# Mutating a minibinder against an archaeal NADH:ubiquinone oxidoreductase

The target is an archaeal NADH:ubiquinone oxidoreductase, possibly a single domain of it: MCKLTYLMWREYSLAPSVLEVLKQEFQGEYTREKVFSFVKVQKEKYFDAAKLLRENGFERLLTVSAIDWLDENEFEVYFLVYNPAENVYVKVSTRIPRENPEIQSLSSIWENSAMHEREVWELFGITFEGNTMLKPLFLEGWKGPHPFLKDFDWRKYVKEFPM

The starting design is a 90-residue minibinder: MKEKLLKAVERLKSKEQSIMEFVRDLVETVSDFMREETGSDDITIHLEVLKERDSNEYLVYVFVKAKKHAFDIMMLHIDDKLTEVAVAER

Here is the predicted structure of the unmutated complex.
Amino acid sequence: MCKLTYLMWREYSLAPSVLEVLKQEFQGEYTREKVFSFVKVQKEKYFDAAKLLRENGFERLLTVSAIDWLDENEFEVYFLVYNPAENVYVKVSTRIPRENPEIQSLSSIWENSAMHEREVWELFGITFEGNTMLKPLFLEGWKGPHPFLKDFDWRKYVKEFPM
Amino acid sequence: MKEKLLKAVERLKSKEQSIMEFVRDLVETVSDFMREETGSDDITIHLEVLKERDSNEYLVYVFVKAKKHAFDIMMLHIDDKLTEVAVAER
Repeated sequence: MCKLTYLMWREYSLAPSVLEVLKQEFQGEYTREKVFSFVKVQKEKYFDAAKLLRENGFERLLTVSAIDWLDENEFEVYFLVYNPAENVYVKVSTRIPRENPEIQSLSSIWENSAMHEREVWELFGITFEGNTMLKPLFLEGWKGPHPFLKDFDWRKYVKEFPM
Repeated sequence: MKEKLLKAVERLKSKEQSIMEFVRDLVETVSDFMREETGSDDITIHLEVLKERDSNEYLVYVFVKAKKHAFDIMMLHIDDKLTEVAVAER
């Protein structure tokens, strides 16, 4: 039986063009496949990597999201950015401990990060330091577990997409 | 295994279909592939679909894991056709 642990549908506006040269700016693991680049960084480099991407023309933040690595007792936090001039998409990811999960907010770099991070916080419990919008919208007064942790029953979401 | 997964997903390039039809076929393709290759029914799929505003263009991201094998799959679906696929092994 397949477990679908996270599904998100978003609409996103086209932004201006961005630049190309990225190899010297990312000192972690790096893979490029066609128009997509996959970059893994240490938690301590997450903010600096985002800042360098923004400074090199990646002006379109597409999402900030997370994956629950329950078996490894970690969350993966990632963001996706796009450079239309070079037609390059970059996924930057990092791992953080599942206990007391915290990471630097990207909201000072891309304003729309704040709302993505708020959604991640509501669903996973990950704190984004510097994000002043981390307040419950739908879960005010809720003291139970965050609903998108890996032990959540995904079958309710499979039937929401018409064929 | 990476190369086989890429080929399995790339077979969807032959279809002209809505994003909803594509996502259903994609999830089925990826889960069937992982089941066949790992022998496990314990398959984790993380899916994100990002729509370009005022268009029929989508960025589709899949993370899939079964046993010790995990992959990132990044895709573009433009005007009812899968146009780009990349797979990276985790």

The site lies mostly on the target's β-strands. It offers aromatic and aliphatic surface at F36, F38, L62, I67, W69, Y78 and Y89, hydroxyls at T63 and S65, and charges including R60, D71, E76, K91 and R95. The binder meets it mainly with strands of its own.

All structures and outcomes here are model predictions, untested by experiment. Each mutant is built on the best design so far, called the reference, and compared with it.

## I43F + Y61F

What I43F + Y61F does to predicted binding, relative to the reference, is essentially nothing. On the binder's second strand, Y61 lies against target Y78 and K91 and hydrogen-bonds to the lysine. Phenylalanine keeps the packing without the bond, suggesting that the hydroxyl is dispensable here. Loop position 43 makes no lasting target contact either way. The starting design remains the reference.

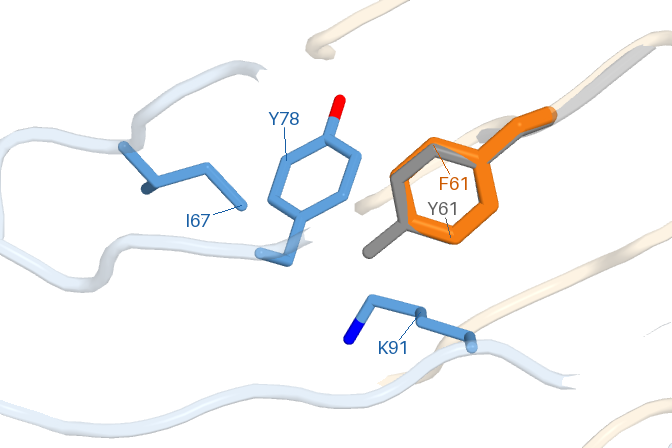
Y61F, with the old side chain in gray, the new one in orange, and target I67, Y78 and K91 in blue. Here and below, any dashes link polar atoms that lie close in one sampled model; the description keeps to bonds found in a majority of the models.

## R53N + F63I

The prediction for R53N + F63I is a worse binder. Second-strand F63 rests on target I67 and W69. Isoleucine reaches both, but the binder shifts and its M74 loses contact with target K91. A branched side chain may fit here less well than a flat ring, although loop position 53, off the interface in both forms, could also contribute.

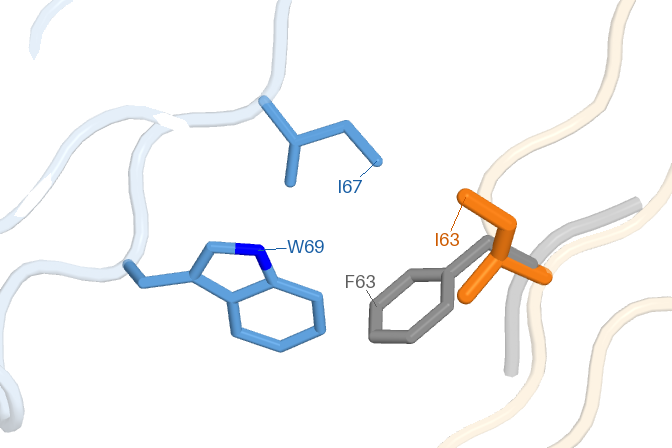
F63I beside target I67 and W69.

## E48G + L59F

When you put E48G + L59F into the binder, predicted affinity falls sharply. First-strand E48 hydrogen-bonds to target T63 and Y78, while second-strand L59 sits against target F36 and Y89. The mutant cannot be placed reliably, so its contacts are unknown. Glycine removes the bonding side chain and may loosen the strand, and phenylalanine may crowd its neighbors.

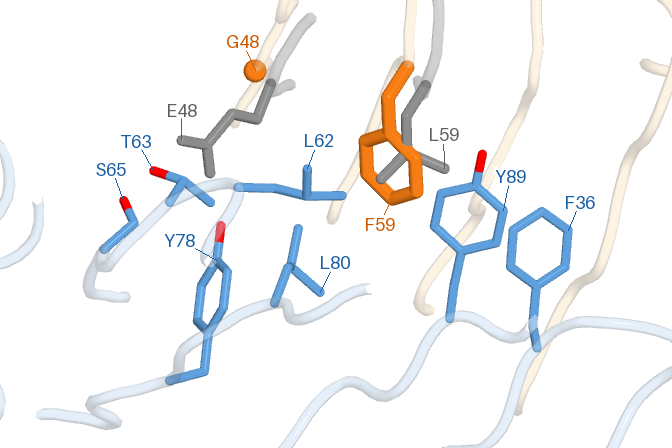
L59F and E48G, with target residues including F36, T63, Y78 and Y89.

## R24I + H46I

The effect of R24I + H46I is to reduce predicted binding. H46, on the binder's first strand, touches target I67 and hydrogen-bonds to target Y78. Isoleucine keeps only the nonpolar contact. The binder also loses its E48 bond to target T63 and its K2 salt bridge to target E33. Helix position 24 stays off the interface, making the missing histidine the likelier cause.

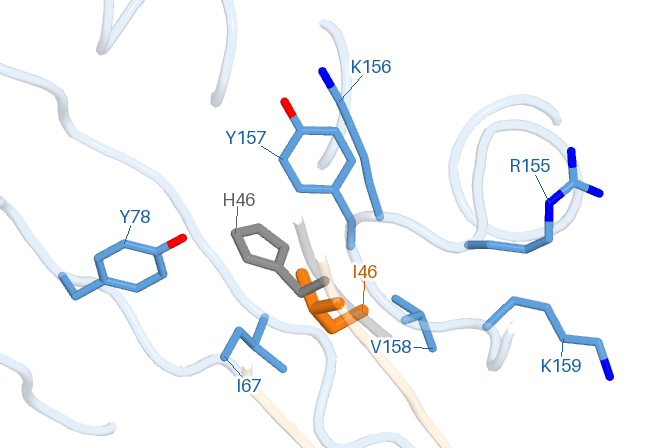
H46I, with target residues including I67 and Y78.

## K13R + L76V

K13R + L76V is probably a neutral change, according to the model. In the binder's first helix, arginine preserves a positive charge close to target K34, so any repulsion presumably remains. On the third strand, the smaller valine still reaches leucine's partners, target F36 and Y89, as the binder repositions. Neither mutation is kept.

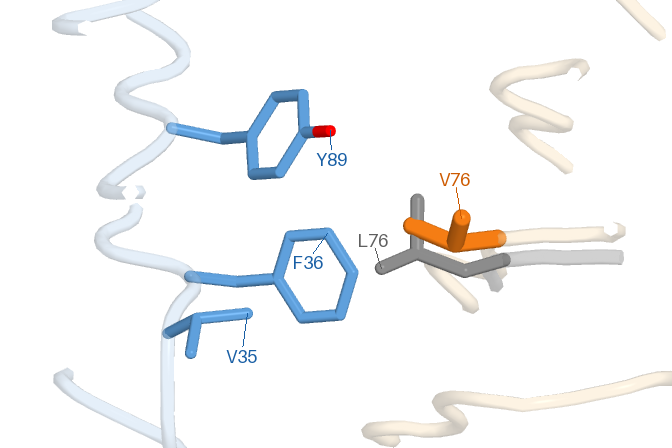
L76V beside target V35, F36 and Y89.

## I45V + E48D

With I45V + E48D in the binder, predicted affinity holds. The shorter aspartate gives up target T63 but retains the hydrogen bond to target Y78, and binder H46 gains packing against that tyrosine. First-strand position 45 has no stable contact before or after. The bond to T63 therefore looks expendable. The reference is unchanged.

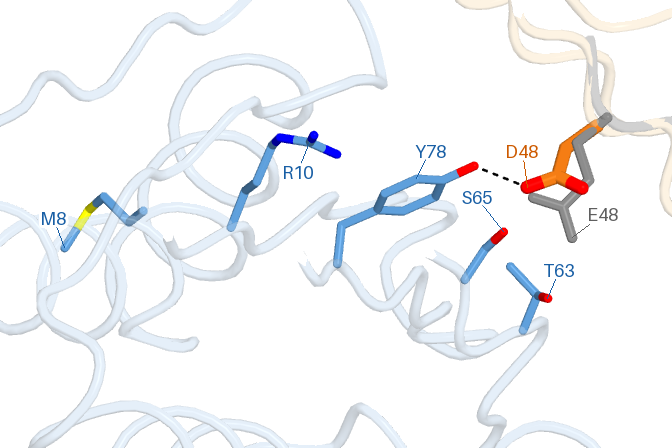
E48D, with target residues including T63, S65 and Y78.

## L50S + F63L

What L50S + F63L does to modelled binding is weaken it. First-strand L50 nestles against target L62 and T63, which the small, polar serine only grazes. Leucine at 63 still meets target I67 and W69, but the binder moves and its D72 loses a salt bridge to target K91. Reduced hydrophobic coverage at either mutated position could explain the decline.

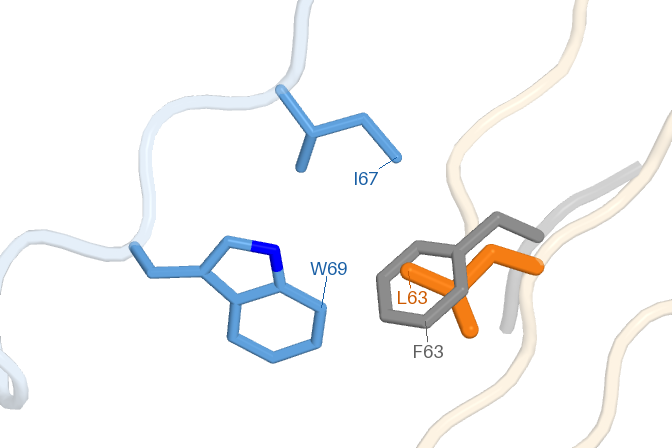
F63L beside target I67 and W69.

## E48Y + E52Q

E48Y + E52Q comes out as a much worse binder in the model, with no trustworthy arrangement on the target. Tyrosine may be too bulky for the spot where E48 bonds to target T63 and Y78. Neutral glutamine also cannot reproduce the salt bridge from loop residue E52 to target R60. The two effects cannot be separated.

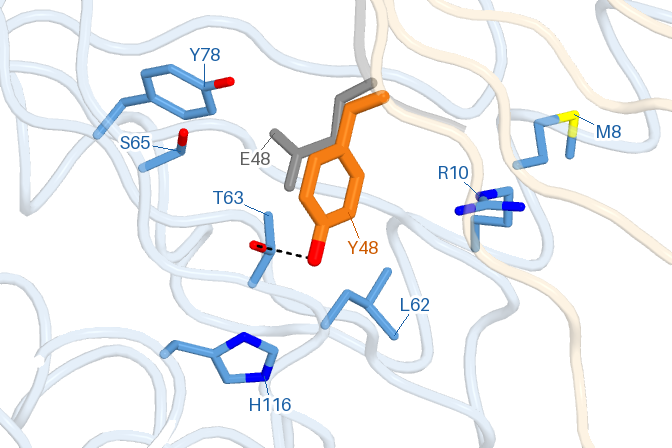
E48Y, with target residues including L62, T63, S65 and Y78.

## L47S + E52D

When you put L47S + E52D into the binder, predicted affinity rises. Aspartate keeps the salt bridge to target R60 on a shorter side chain, and first-strand position 47 has no persistent target contact in either form. The binder resettles, adding packing between its H46 and target Y78. That may account for the gain, but neither mutation can claim it alone. This mutant becomes the reference.

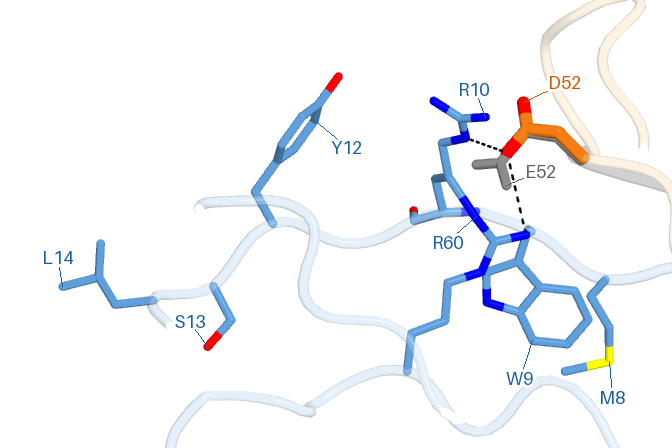
E52D, with target R60 and residues including W9, R10 and Y12.

## E48S + F63W

Relative to the new reference, E48S + F63W greatly reduces predicted binding. In that reference, binder E48 hydrogen-bonds to target S65 and Y78. Serine makes neither bond, and binder H46 loses its packing against the tyrosine too. Tryptophan at 63 retains target I67 and W69 as partners. The loosened hold on Y78 is a plausible cause, though the larger ring may help displace the binder.

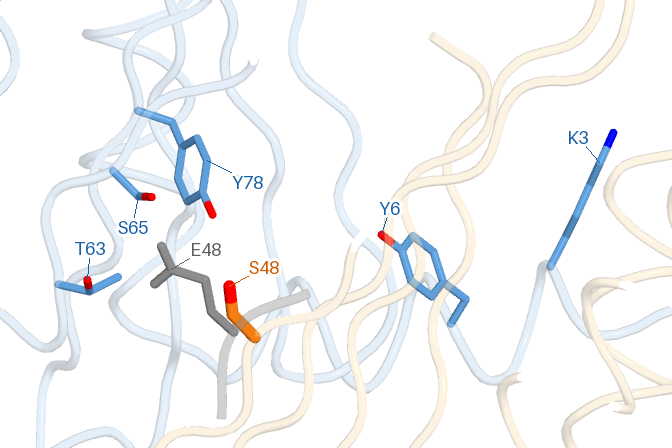
E48S, with target residues including T63, S65 and Y78.

## S31K + M75F

The computed verdict on S31K + M75F is probably neutral. Position 31, in the binder's second helix, does not engage the target, and third-strand position 75 only brushes target F36 with either side chain. Binder E48 trades its bond to target S65 for packing against target T63, with no evident net benefit. The reference stays.

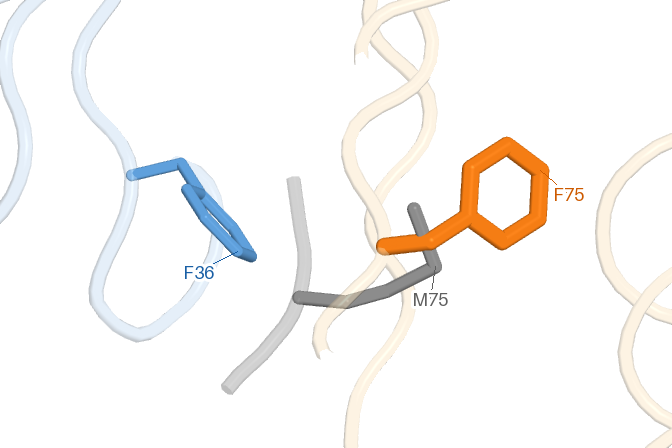
M75F beside target F36.

## D72L + R90Y

Put D72L + R90Y into the binder and predicted affinity drops steeply. Third-strand D72 touches target F38 and pairs with target K91, while the terminal R90 pairs with target E76. Neither replacement can form a salt bridge, which may explain the loss, but the mutant's placement is too uncertain to show new contacts.

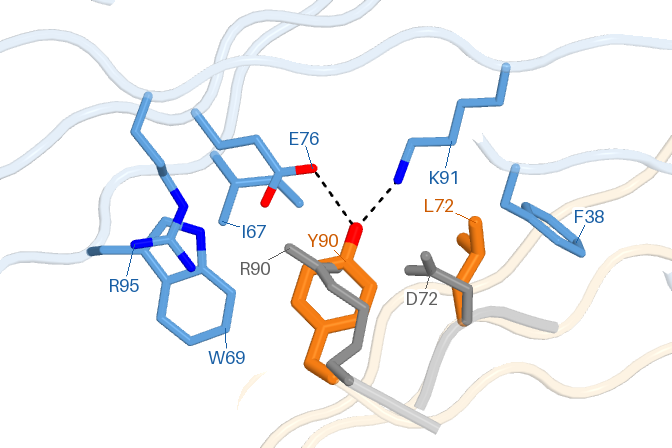
R90Y and D72L, with target residues including F38, E76, K91 and R95.

## S47E + Y61F

What S47E + Y61F does to predicted binding is reduce it. Phenylalanine preserves the packing against target Y78 and K91, and position 47 still has no regular partner. The binder shifts, however, and its M74 parts from target K91. Because Y61F was tolerated earlier, an indirect effect of S47E is plausible, although the background differs and the contacts do not settle it.

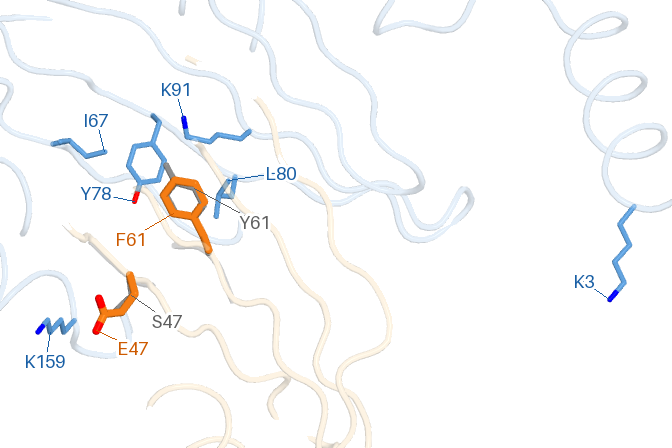
Y61F and S47E, with target residues including I67, Y78, L80 and K91.

## H46E + D72F

The model marks H46E + D72F as a far worse binder. Glutamate at 46 loses histidine's contacts with target I67 and Y78. Phenylalanine at 72 lies against target Y78 and K91 but cannot pair with the lysine's charge. As the binder moves, its E48 also loses both hydrogen bonds. The new packing apparently cannot replace these polar interactions.

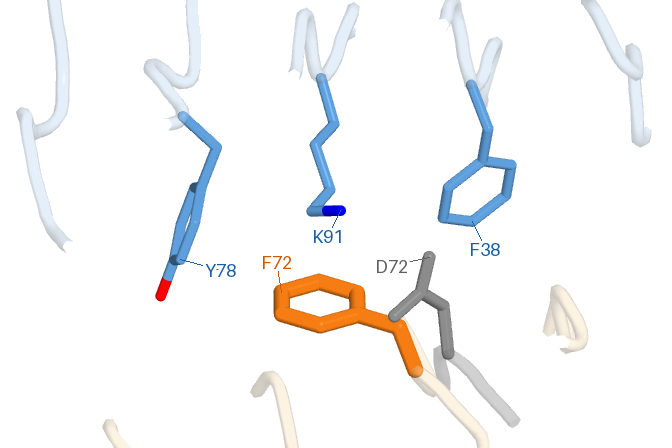
D72F beside target F38, Y78 and K91.

## S31N + M75F

When you introduce S31N + M75F, expected affinity holds steady. Helix position 31 again finds no partner, and F75, like methionine, only skims target F36. Contacts around binder H46 and E48 rearrange without changing the outcome. Neither mutated position seems to offer much leverage, and neither mutation is carried forward.

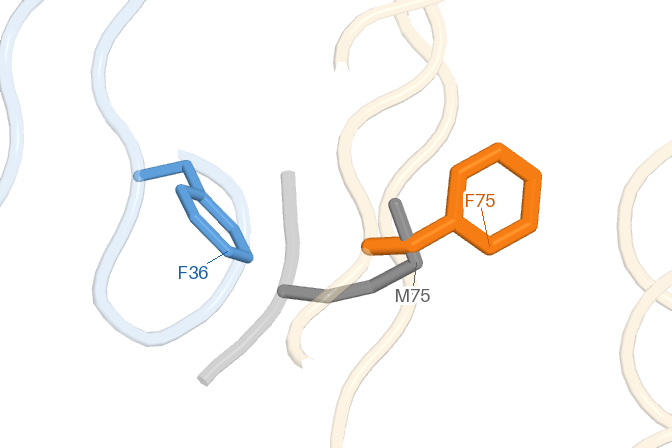
M75F shown with target F36.

## E48N + R53P

The effect of E48N + R53P is to improve predicted binding. Asparagine drops the bond to target S65 but keeps the one to target Y78. Proline lightly touches target R60, where arginine had no lasting contact. A neutral amide may be easier to bury than a carboxylate, while proline may stiffen the loop or ease repulsion from R60. Either could help, and both enter the reference.

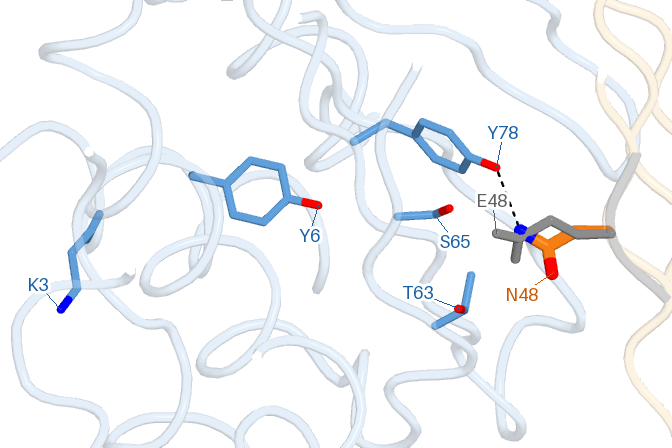
E48N, with target residues including T63, S65 and Y78.

## H46L + P53T

The prediction for H46L + P53T is a much weaker binder. Leucine keeps histidine's contact with target I67 but loses both the packing and the hydrogen bond to target Y78. Threonine gives up proline's light touch on target R60 and may free the loop. The result fits a need for histidine's polar ring at 46, without isolating it.

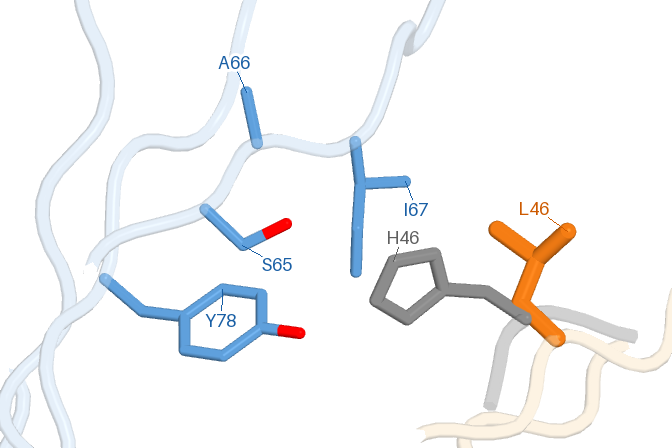
H46L beside target S65, A66, I67 and Y78.

## D52E + R90Q

With D52E + R90Q in the binder, predicted affinity rises. Position 52 returns to glutamate and still pairs with target R60. Binder R90 forms a salt bridge with target E76, but also sits near the target's positive K91 and R95. Glutamine hydrogen-bonds to E76 and leans on target W69, plausibly keeping a useful contact without the repulsion.

Elsewhere, binder Y61 bonds to target K91, binder K65 pairs with target D71, and binder A70 meets target W69. Both mutations are kept, with their shares of the gain unresolved.

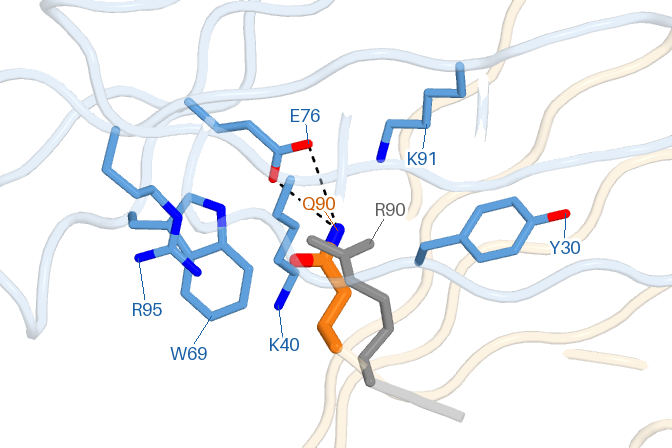
R90Q, with target residues including W69, E76, K91 and R95.

## The final design

That last mutant is the best design overall: MKEKLLKAVERLKSKEQSIMEFVRDLVETVSDFMREETGSDDITIHSNVLKEPDSNEYLVYVFVKAKKHAFDIMMLHIDDKLTEVAVAEQ

It differs from the start by L47S + E48N + R53P + R90Q, since position 52 has reverted. It is predicted to bind far better than the starting design, and its interface is modelled with confidence.

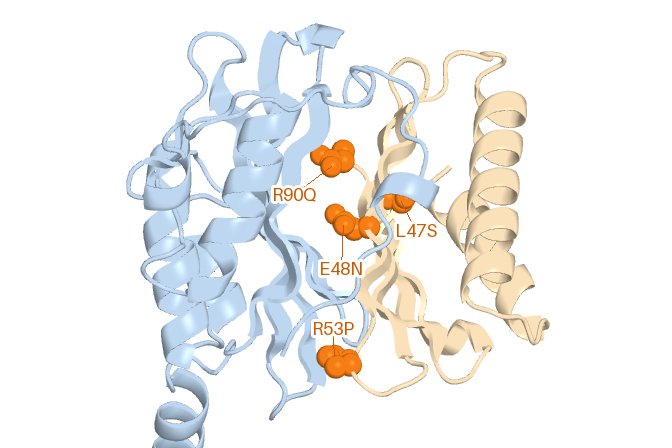
The final complex, with the target in pale blue, the binder in pale orange, and side chains that differ from the start as orange spheres.

## What this target wants from a binder

The predictions favor a strand face with well-fitted hydrophobic side chains. Binder L50 covers target L62 and T63, binder F63 covers target I67 and W69, and binder Y61 lays a ring against target Y78 and K91. Binder L59, M74 and L76 share the patch around target F36, with valine tolerated at 76.

Around target Y78, they favor hydrogen-bonding partners of suitable reach: histidine at binder position 46, and asparagine, aspartate or glutamate at 48. They also favor complementary charges, with an acid at 52 for target R60, aspartate at 72 for target K91, and lysine at 65 for target D71. At 90, which faces mixed charges, neutral glutamine appears to suit.

Because the mutations come in pairs, the warnings are inferences. The predictions argue against aliphatic or acidic residues at 46, very small or bulky ones at 48, serine at 50, replacing phenylalanine at 63, and trading the charge at 72 for hydrophobic bulk.